Designing a nanobody against an HPt domain-containing protein

The target is an HPt domain-containing protein: MNDNQYQHINPEPLLEAMGGDAAACRHMFGTFAQSAPATFGRLEDAIKADDAQQVKREAHSLKSMTALVGAGPLTDMLKAIEQQSRAEPPQSAQPQLPELKKLFAAVAGEVRHYVEQVGVPH

The starting nanobody, numbered sequentially like the target: QVQLVESGGGMVQPGGSLRLSCAASGFTSDDYIDSWVRRAPGKGPEWVSDINLIVGTIWYADSVKGRFTISRDNAKNTLYLQMNSLKPEDTALYYCARLPFDTEGIFLHWGQGTQVTVSS

The two are predicted to dock like this:
């Protein structure tokens, strides 16, 4: 059992990689907060349109960002969606979209809390 | 193996300029965050600037904003930090760092550092 207060993110691997520098870790989580919502929006639109090339691009980018914040289940879902977009013929990710949206919102909320809970303004 | 090699440090008077370079080799991922990080004598690391290649954004610490410029030459796989209007407080060992994204986890890679000294 770890002392992580979050259900959907895990700051500990990045914090450890950064030598325990909490400010640097918070900075990297802030990068997610600033960029991931727009990337998710483009991914959602691409899934709805069954645009496999766009799904591949946006899922890949978002996967890298979710891995940064330690969002394992969401990262795994994005990995699967990226793989579906590469299939011949491409497999639609529309069935996964409801759970994807729910999980992304949970992750994004926890990231915002983490970035803001130490009292440092943007 | 992966490697980051900094260069361009030196001694300069206050108000002067330097350009740091960081040559990267051996990395296989196209998705990464490149950073400049400095360590002043007796202090911990301070993140100075980064360039996020995943989403195409640039960030600067408030202490250097307006004076420092991060850039890349993709053909040379080289990261730069143009430092203008240098102050004695900028004296530090400057490292480049790369955070590549892959399936093996989170590993921050560091160069050896290049010394910047700003003094009269």
């Amino acid at each position: 059992m770890n002392d992580n207060q979050y259900q959907h993110i895990n700051p500990e691997p990045l914090l450890e990689a950064m030598g325990g520098d909490a400010a640097a870790c918070r900075h990297m989580f802030g990068t997610f907060a600033q960029s991931a919502p727009a990337t998710f929006g483009r991914l959602e639109d691409a899934i709805k349109a069954d645009d496999a090339q766009q799904v591949k691009r946006e899922a890949h980018s978002l996967k890298s960002m979710t891995a940064l914040v330690g969002a394992g289940p969401l990262t795994d879902m994005l990995k699967a969606i990226e793989q579906q977009s590469r299939a011949e013929p491409p497999q639609s990710a529309q069935p996964q979209l409801p759970e994807l949206k729910k999980l992304f919102a949970a992750v994004a909320g926890e990231v915002r809390h983490y970035v803001e809970q130490v009292g440092v303004p943007h | 193996q992966v490697q980051l090699v900094e260069s361009g440090g030196g001694m300069v008077q206050p108000g002067g300029s330097l350009r740091l370079s960081c040559a990267a080799s051996g990395f296989t991922s196209d998705d990464y965050i490149d950073s400049w990080v400095r360590r002043a004598p007796g202090k911990g690391p301070e993140w100075v600037s980064d360039i996020n290649l995943i989403v195409g954004t640039i960030w600067y610490a408030d202490s250097v904003k307006g004076r420092f410029t991060i850039s890349r030459d993709n053909a040379k796989n080289t990261l730069y930090l143009q430092m203008n209007s240098l102050k004695p407080e900028d004296t530090a060992l400057y490292y480049c760092a790369r955070l590549p994204f892959d399936t093996e986890g989170i590993f921050l890679h560091w160069g050896q550092g290049t010394q910047v000294t700003v003094s009269s």

Every structure and binding outcome here is a computer prediction rather than a measurement.

Q: Should we expect tighter or looser binding after the nanobody replacements L99N and I106F?

A: Looser, so the starting design remains our template, the best so far. Its CDR3 residues Leu99 and Ile106 rest against target Leu14, and Ile106 also meets target Ala17. Polar asparagine and bulky phenylalanine may both suit this greasy helical patch poorly, but the new complex is too uncertain to tell.

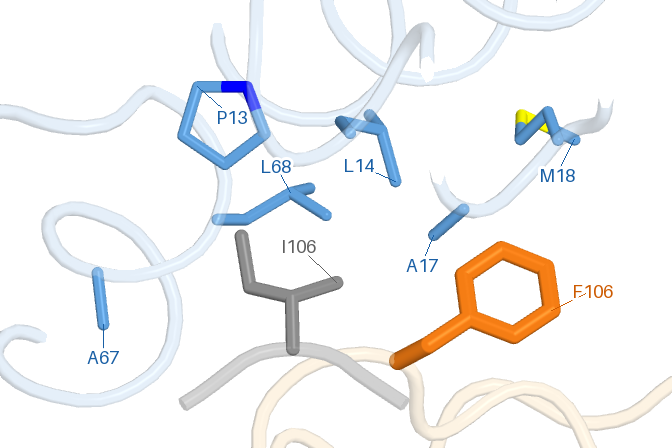
I106F near target Leu14 and Ala17, with the old side chain gray, the new one orange and target residues blue. In every panel, a dashed line is a polar contact in that particular model; only those that persist from model to model count as bonds in the text.

Q: If a design with D31H and I106F were built, would it outbind the template?

A: Probably not; it is predicted to fall short. In CDR1, histidine displaces an aspartate that hydrogen-bonds to target His60. The new contacts cannot be placed reliably. I106F now looks suspect, though it has not been tried alone.

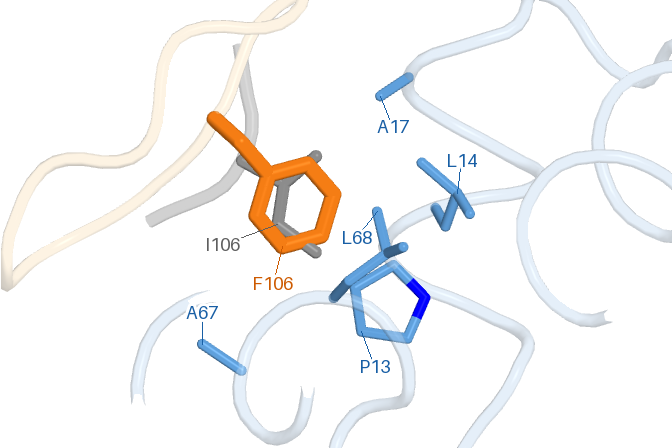
I106F beside target Pro13, Leu14 and Ala17.

Q: What do F101Y and L108I do to predicted binding?

A: They weaken it. In the template's CDR3, Phe101 lies against target Leu68 and Leu108 against target Met18. An added hydroxyl or a relocated branch might disturb these nonpolar contacts, but there is no dependable structure to confirm either.

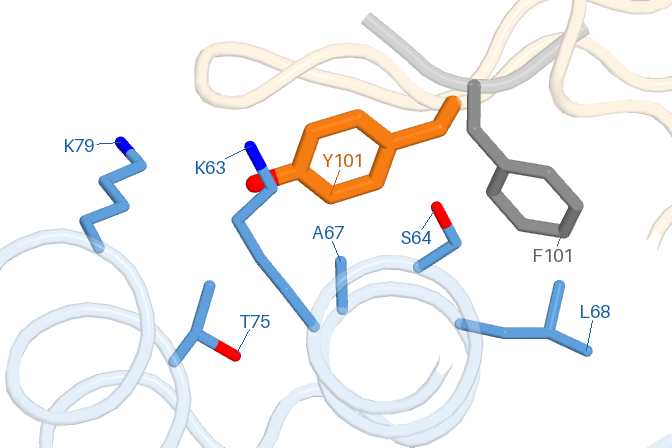
F101Y near target Lys63, Ser64, Ala67 and Leu68.

Q: Is modelled binding worse or better with I54L and L108H?

A: Worse. The template's Ile54, in CDR2, touches target Ser61 and Ser64. Leucine changes its shape, while histidine puts a polar ring where the binder meets target Met18. Where either settles is unclear, so the blame cannot be divided.

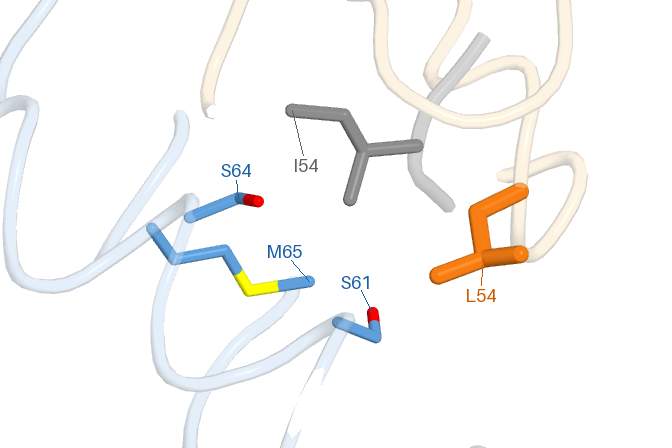
I54L beside target Ser61, Ser64 and Met65.

Q: Is the computed grip tighter or looser after I33V, T103S and L108V?

A: Looser. Each replacement trims a side chain: Ile33 in CDR1 against target Met28, Leu108 against target Met18, and Thr103 in CDR3, which has no lasting contact. Some hydrophobic contact may be lost, although the design finds no well-defined position on the target.

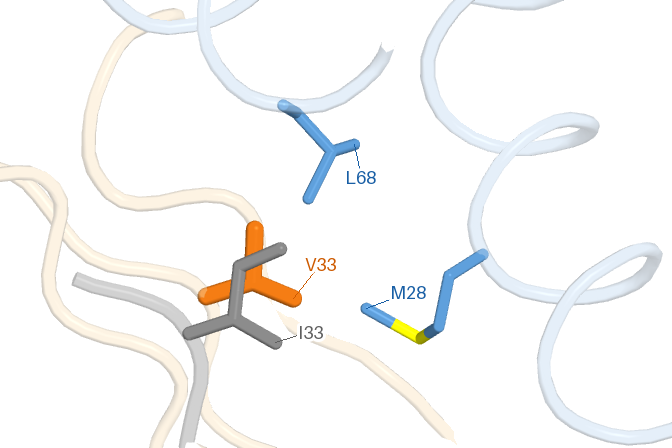
I33V near target Met28 and Leu68.

Q: Would a nanobody built with I33F and I106Y beat the template?

A: Probably not; its predicted binding is weaker. Aromatic rings replace the isoleucines that meet target Met28 and the target's Leu14 and Ala17. Crowding is a plausible cause, but only an inference, since the new arrangement is unresolved.

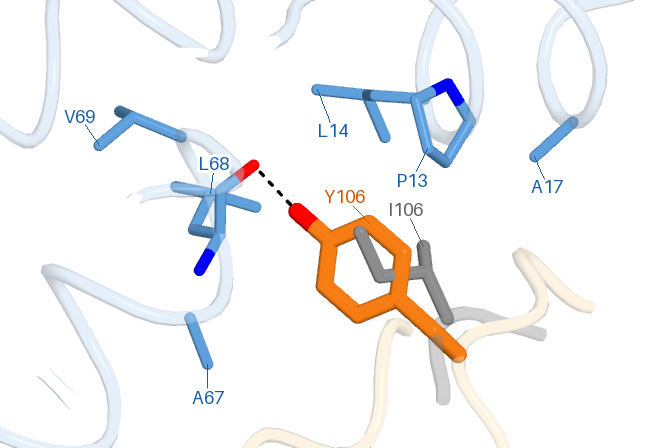
I106Y near target Leu14, Ala17 and Leu68.

Q: What happens to modelled binding with D31Y and L99R?

A: It weakens greatly. The binder gives up the aspartate that bonds to target His60, and the leucine against target Leu14 becomes a charged arginine. Burying an unpaired charge is generally costly and could matter here, though no trustworthy complex emerges.

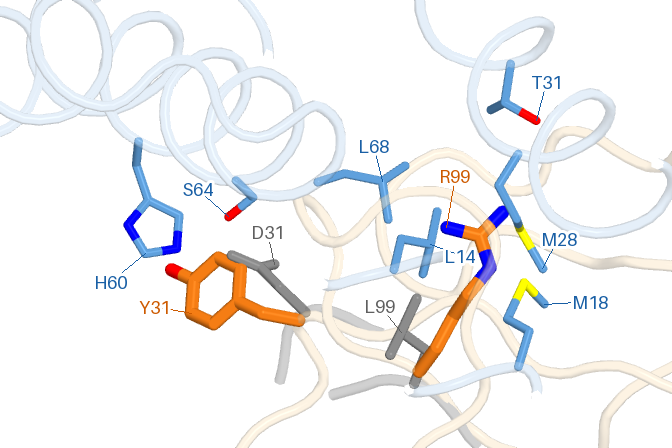
L99R and D31Y laid onto the template's pose, near target Leu14, Met28 and His60.

Q: Is binding expected to be worse or better with I33W, L99F and I106F?

A: Worse, and the starting design is still the template. The binder side chains facing target Met28, Leu14 and Ala17 stay hydrophobic but become large, rigid rings. Their contacts are uncertain, yet the result suggests that greasiness cannot substitute for fit.

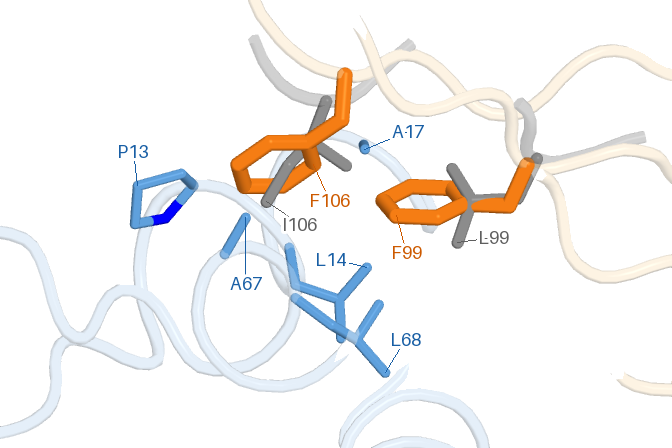
I106F and L99F near target Leu14, Ala17 and Leu68.

Q: Tighter or looser predicted binding after N52F, L53G and L108V?

A: Tighter, and this design becomes the template. In CDR2, Asn52 only grazes target Thr31, whereas Phe52 lies against target Ser64, Met65 and Leu68 and makes a backbone hydrogen bond to Ser61. Leu53 has no regular partner, but the backbone of Gly53 bonds to target Ser64. Val108 meets target Ala17 in place of Met18.

The nanobody also shifts. Its Asp31 trades the bond to target His60 for a salt bridge with Lys63, and its Ile33 reaches target Ser64 and Leu68, while its Asp50 releases target His27 and its Ile54 leaves target Ser61. Perhaps flexible glycine lets the loop seat the new ring, but no replacement can take the credit alone.

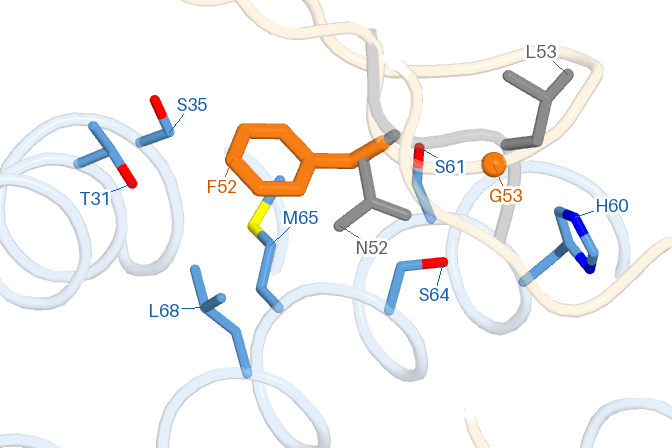
N52F and L53G near target Ser61, Ser64, Met65 and Leu68, with the old binder laid onto the new pose.

Q: Suppose Y32N and F52Y were built into this template; would the design bind better?

A: Probably not; they are predicted to be about even, so the template stays. Tyr52 keeps the ring against target Met65 and Leu68 and adds Thr31, but lacks the contacts with Ser61 and Ser64. In CDR1, Asn32 loses tyrosine's faint touch on target Ser64. As the binder moves, its Asp31 exchanges the salt bridge for hydrogen bonds to target His60 and Ser64. Gains and losses may cancel.

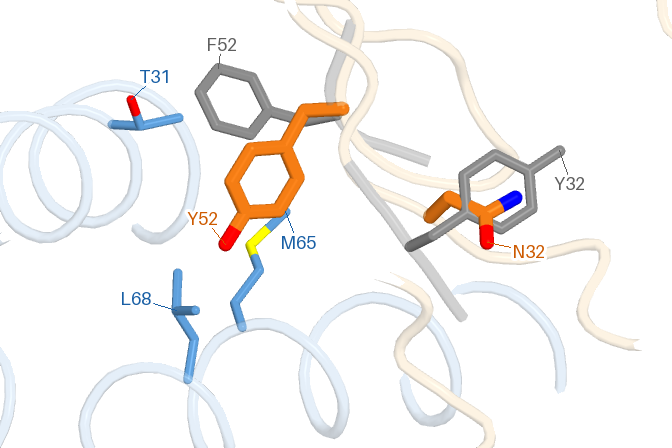
F52Y and Y32N with target Thr31, Met65 and Leu68, the old binder laid onto the new pose.

Q: What do I54V and V55M do to computed binding?

A: They strengthen it, and both join the template. Val54 preserves isoleucine's packing and backbone hydrogen bond with target His60. Next door in CDR2, Val55 touches target Arg57, while Met55 extends to Lys56 as well. Lysine and arginine have long hydrocarbon stems, which a flexible methionine may cover well.

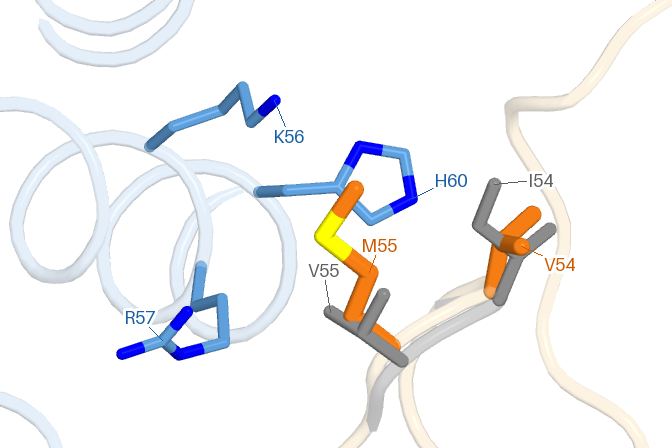
V55M and I54V beside target Lys56, Arg57 and His60.

Q: Is predicted binding worse or better with F52S and F101T?

A: Worse. Phe52 meets target Met65 and bonds to Ser61, while Ser52 holds on to nothing consistently. Phe101 spans target Lys63, Ser64 and Ala67, while Thr101 keeps only Ser64, adding a backbone hydrogen bond. The binder shifts and its Asp31 loses the salt bridge. Small polar groups apparently cannot replace the surface these rings supply.

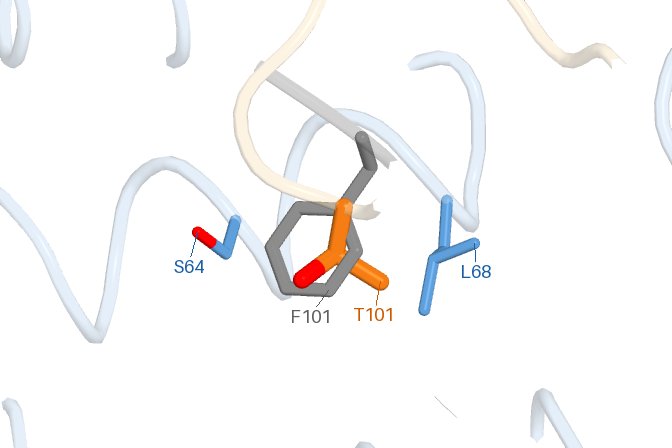
F101T near target Ser64 and Leu68, with the old binder laid onto the new pose.

Q: Does the modelled complex get tighter or looser after I33A and P100L?

A: Tighter, so both are carried forward. Ile33 presses on target Ser64 and Leu68, but Ala33 merely brushes Leu68. Neither proline nor leucine at CDR3 position 100 steadily touches the target. Elsewhere, binder Phe52 gains target Thr31 and binder Leu99 gains target Met28 and Leu68, though Phe101 slips off target Lys63. A smaller side chain or a freer backbone may let the neighbours settle closer.

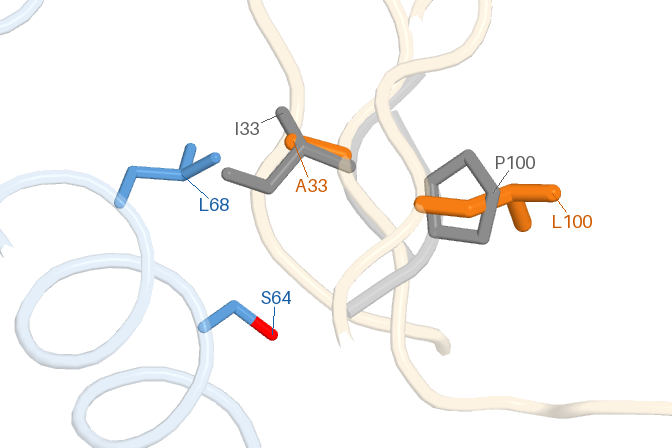
I33A and P100L with target Ser64 and Leu68.

Q: Assuming a design with D34E and T103S were made, would it outbind the template?

A: Most likely yes, by prediction, and it becomes the template. Neither position 34 in CDR1 nor position 103 in CDR3 has a lasting target contact before or after, and binder Val54 loses its backbone bond to target His60. The contacts do not explain this gain.

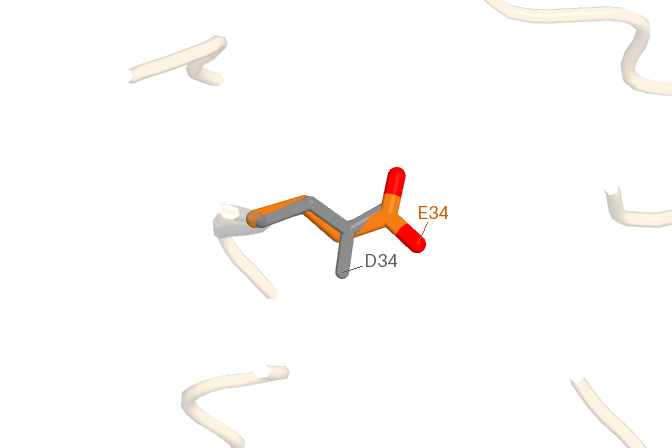
D34E, with no target residue close enough to be drawn.

Q: How do F52N and T57S affect predicted binding?

A: They weaken it sharply. The template's Phe52 now nestles among target Met28, Thr31, Met65 and Leu68. Its Thr57, also in CDR2, hydrogen-bonds to target Thr39 and Ser61 and touches Met65. The new design cannot be placed with confidence, but removing both the ring and threonine's methyl group plausibly strips away nonpolar contact around target Met65.

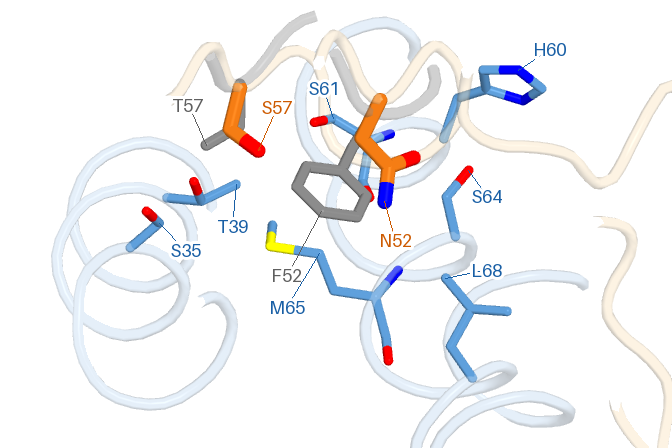
F52N and T57S laid onto the template's pose, near target Thr39, Ser61, Met65 and Leu68.

Q: Is computed binding worse or better with D50S and T57D?

A: Far worse. In the template, Asp50 of CDR2 is again hydrogen-bonded to target His27, whereas Ser50 only skims Met28. Asp57 keeps a bond to target Ser61 but loses Thr39 and Met65, perhaps because a charge sits badly beside methionine. The binder shifts, parting its Phe52 from target Ser61 and Met65, and its Trp59 from target Gln34.

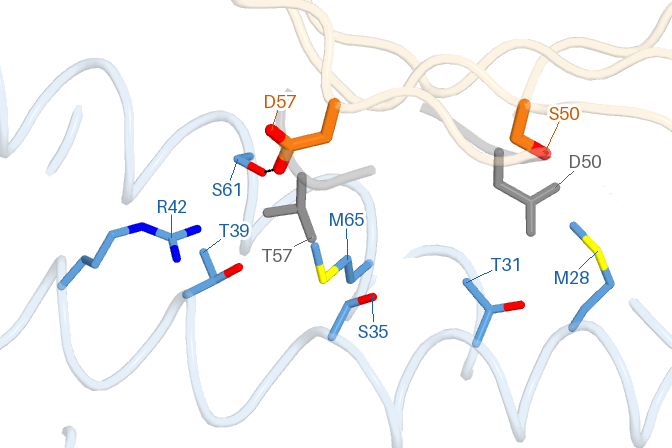
T57D and D50S near target Met28, Thr39, Ser61 and Met65.

Q: Should we expect a tighter or looser hold after G53Y and W59Q?

A: Much looser. In CDR2, Trp59 covers target His27 and Thr31 and hydrogen-bonds to Gln34, while Gln59 offers just a bond to Ser35. Gly53 lightly touches target His60, Ser61 and Ser64, and Tyr53 finds no stable partner. The binder's Asp31 salt bridge goes too, along with backbone bonds from its Asp30 and Phe52. Losing the broad indole, disturbing the glycine turn, or both could be responsible.

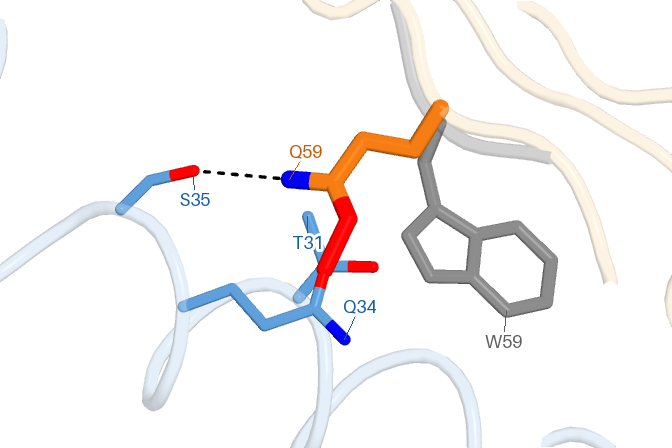
W59Q near target Thr31, Gln34 and Ser35, with the old binder laid onto the new pose.

Q: If made, would a design with F52Y and G53L beat the template?

A: Probably not; it is predicted to fall far short. Tyr52 keeps target Thr31 and bonds to the backbone of Ser64 and Met65, but no longer packs against Met28, Met65 or Leu68. Leu53 loses glycine's light contacts, and the binder moves, breaking the bond from its Thr57 to target Thr39. Because F52Y is tolerated alongside Y32N in an earlier template, suspicion leans toward the loss of glycine.

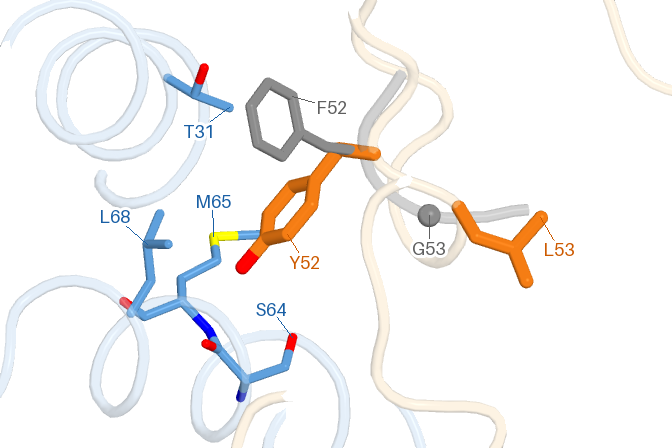
F52Y and G53L near target Thr31, Ser64, Met65 and Leu68, with the old binder laid onto the new pose.

The best design overall carries I33A, D34E, N52F, L53G, I54V, V55M, P100L, T103S and L108V. It is predicted to bind far better than the starting nanobody, through a confidently modelled interface.

Its sequence is: QVQLVESGGGMVQPGGSLRLSCAASGFTSDDYAESWVRRAPGKGPEWVSDIFGVMGTIWYADSVKGRFTISRDNAKNTLYLQMNSLKPEDTALYYCARLLFDSEGIFVHWGQGTQVTVSS

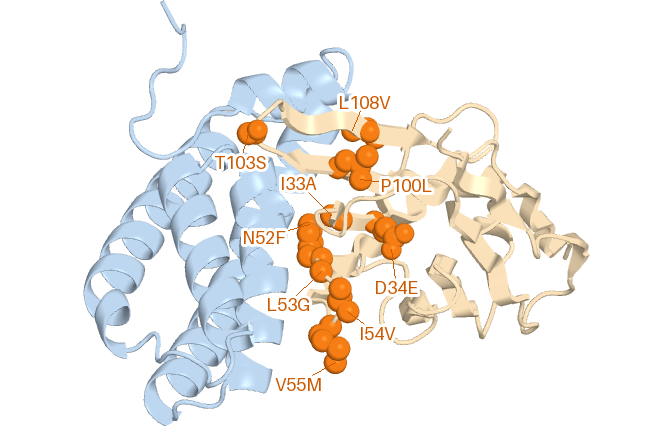
The whole final complex, with the target pale blue, the binder pale orange and side chains that differ from the start as orange spheres.

What, then, does this target want? The predictions favor a binder that covers the hydrophobic face of its helices. Binder Phe52 and Leu99 share target Met28 and Leu68, with Phe52 also reaching Met65. Framework Trp47 covers target Met18, Ala24, His27 and Met28, while binder Trp59 and Phe101 lay rings over target His27 and Thr31 and over Lys63, Ser64 and Ala67, respectively. Aliphatic Ile106 and Val108 suit the target patch around Leu14, Ala17 and Met18.

Around that core, they favor polar partners: binder Asp31 for target Lys63, Asp50 for target His27, Thr57 for target Thr39 and Ser61, and the Asp30 backbone for target His60. The better designs also carry glycine at binder position 53, methionine at 55 and alanine at 33.

They disfavor designs with small polar residues at binder position 52, a bulky residue in place of Gly53, aromatic rings at 33, 99 or 106, polar or charged residues at 99, or the loss of Thr57 or Trp59. Since the replacements always come in groups, each single-position preference remains an inference.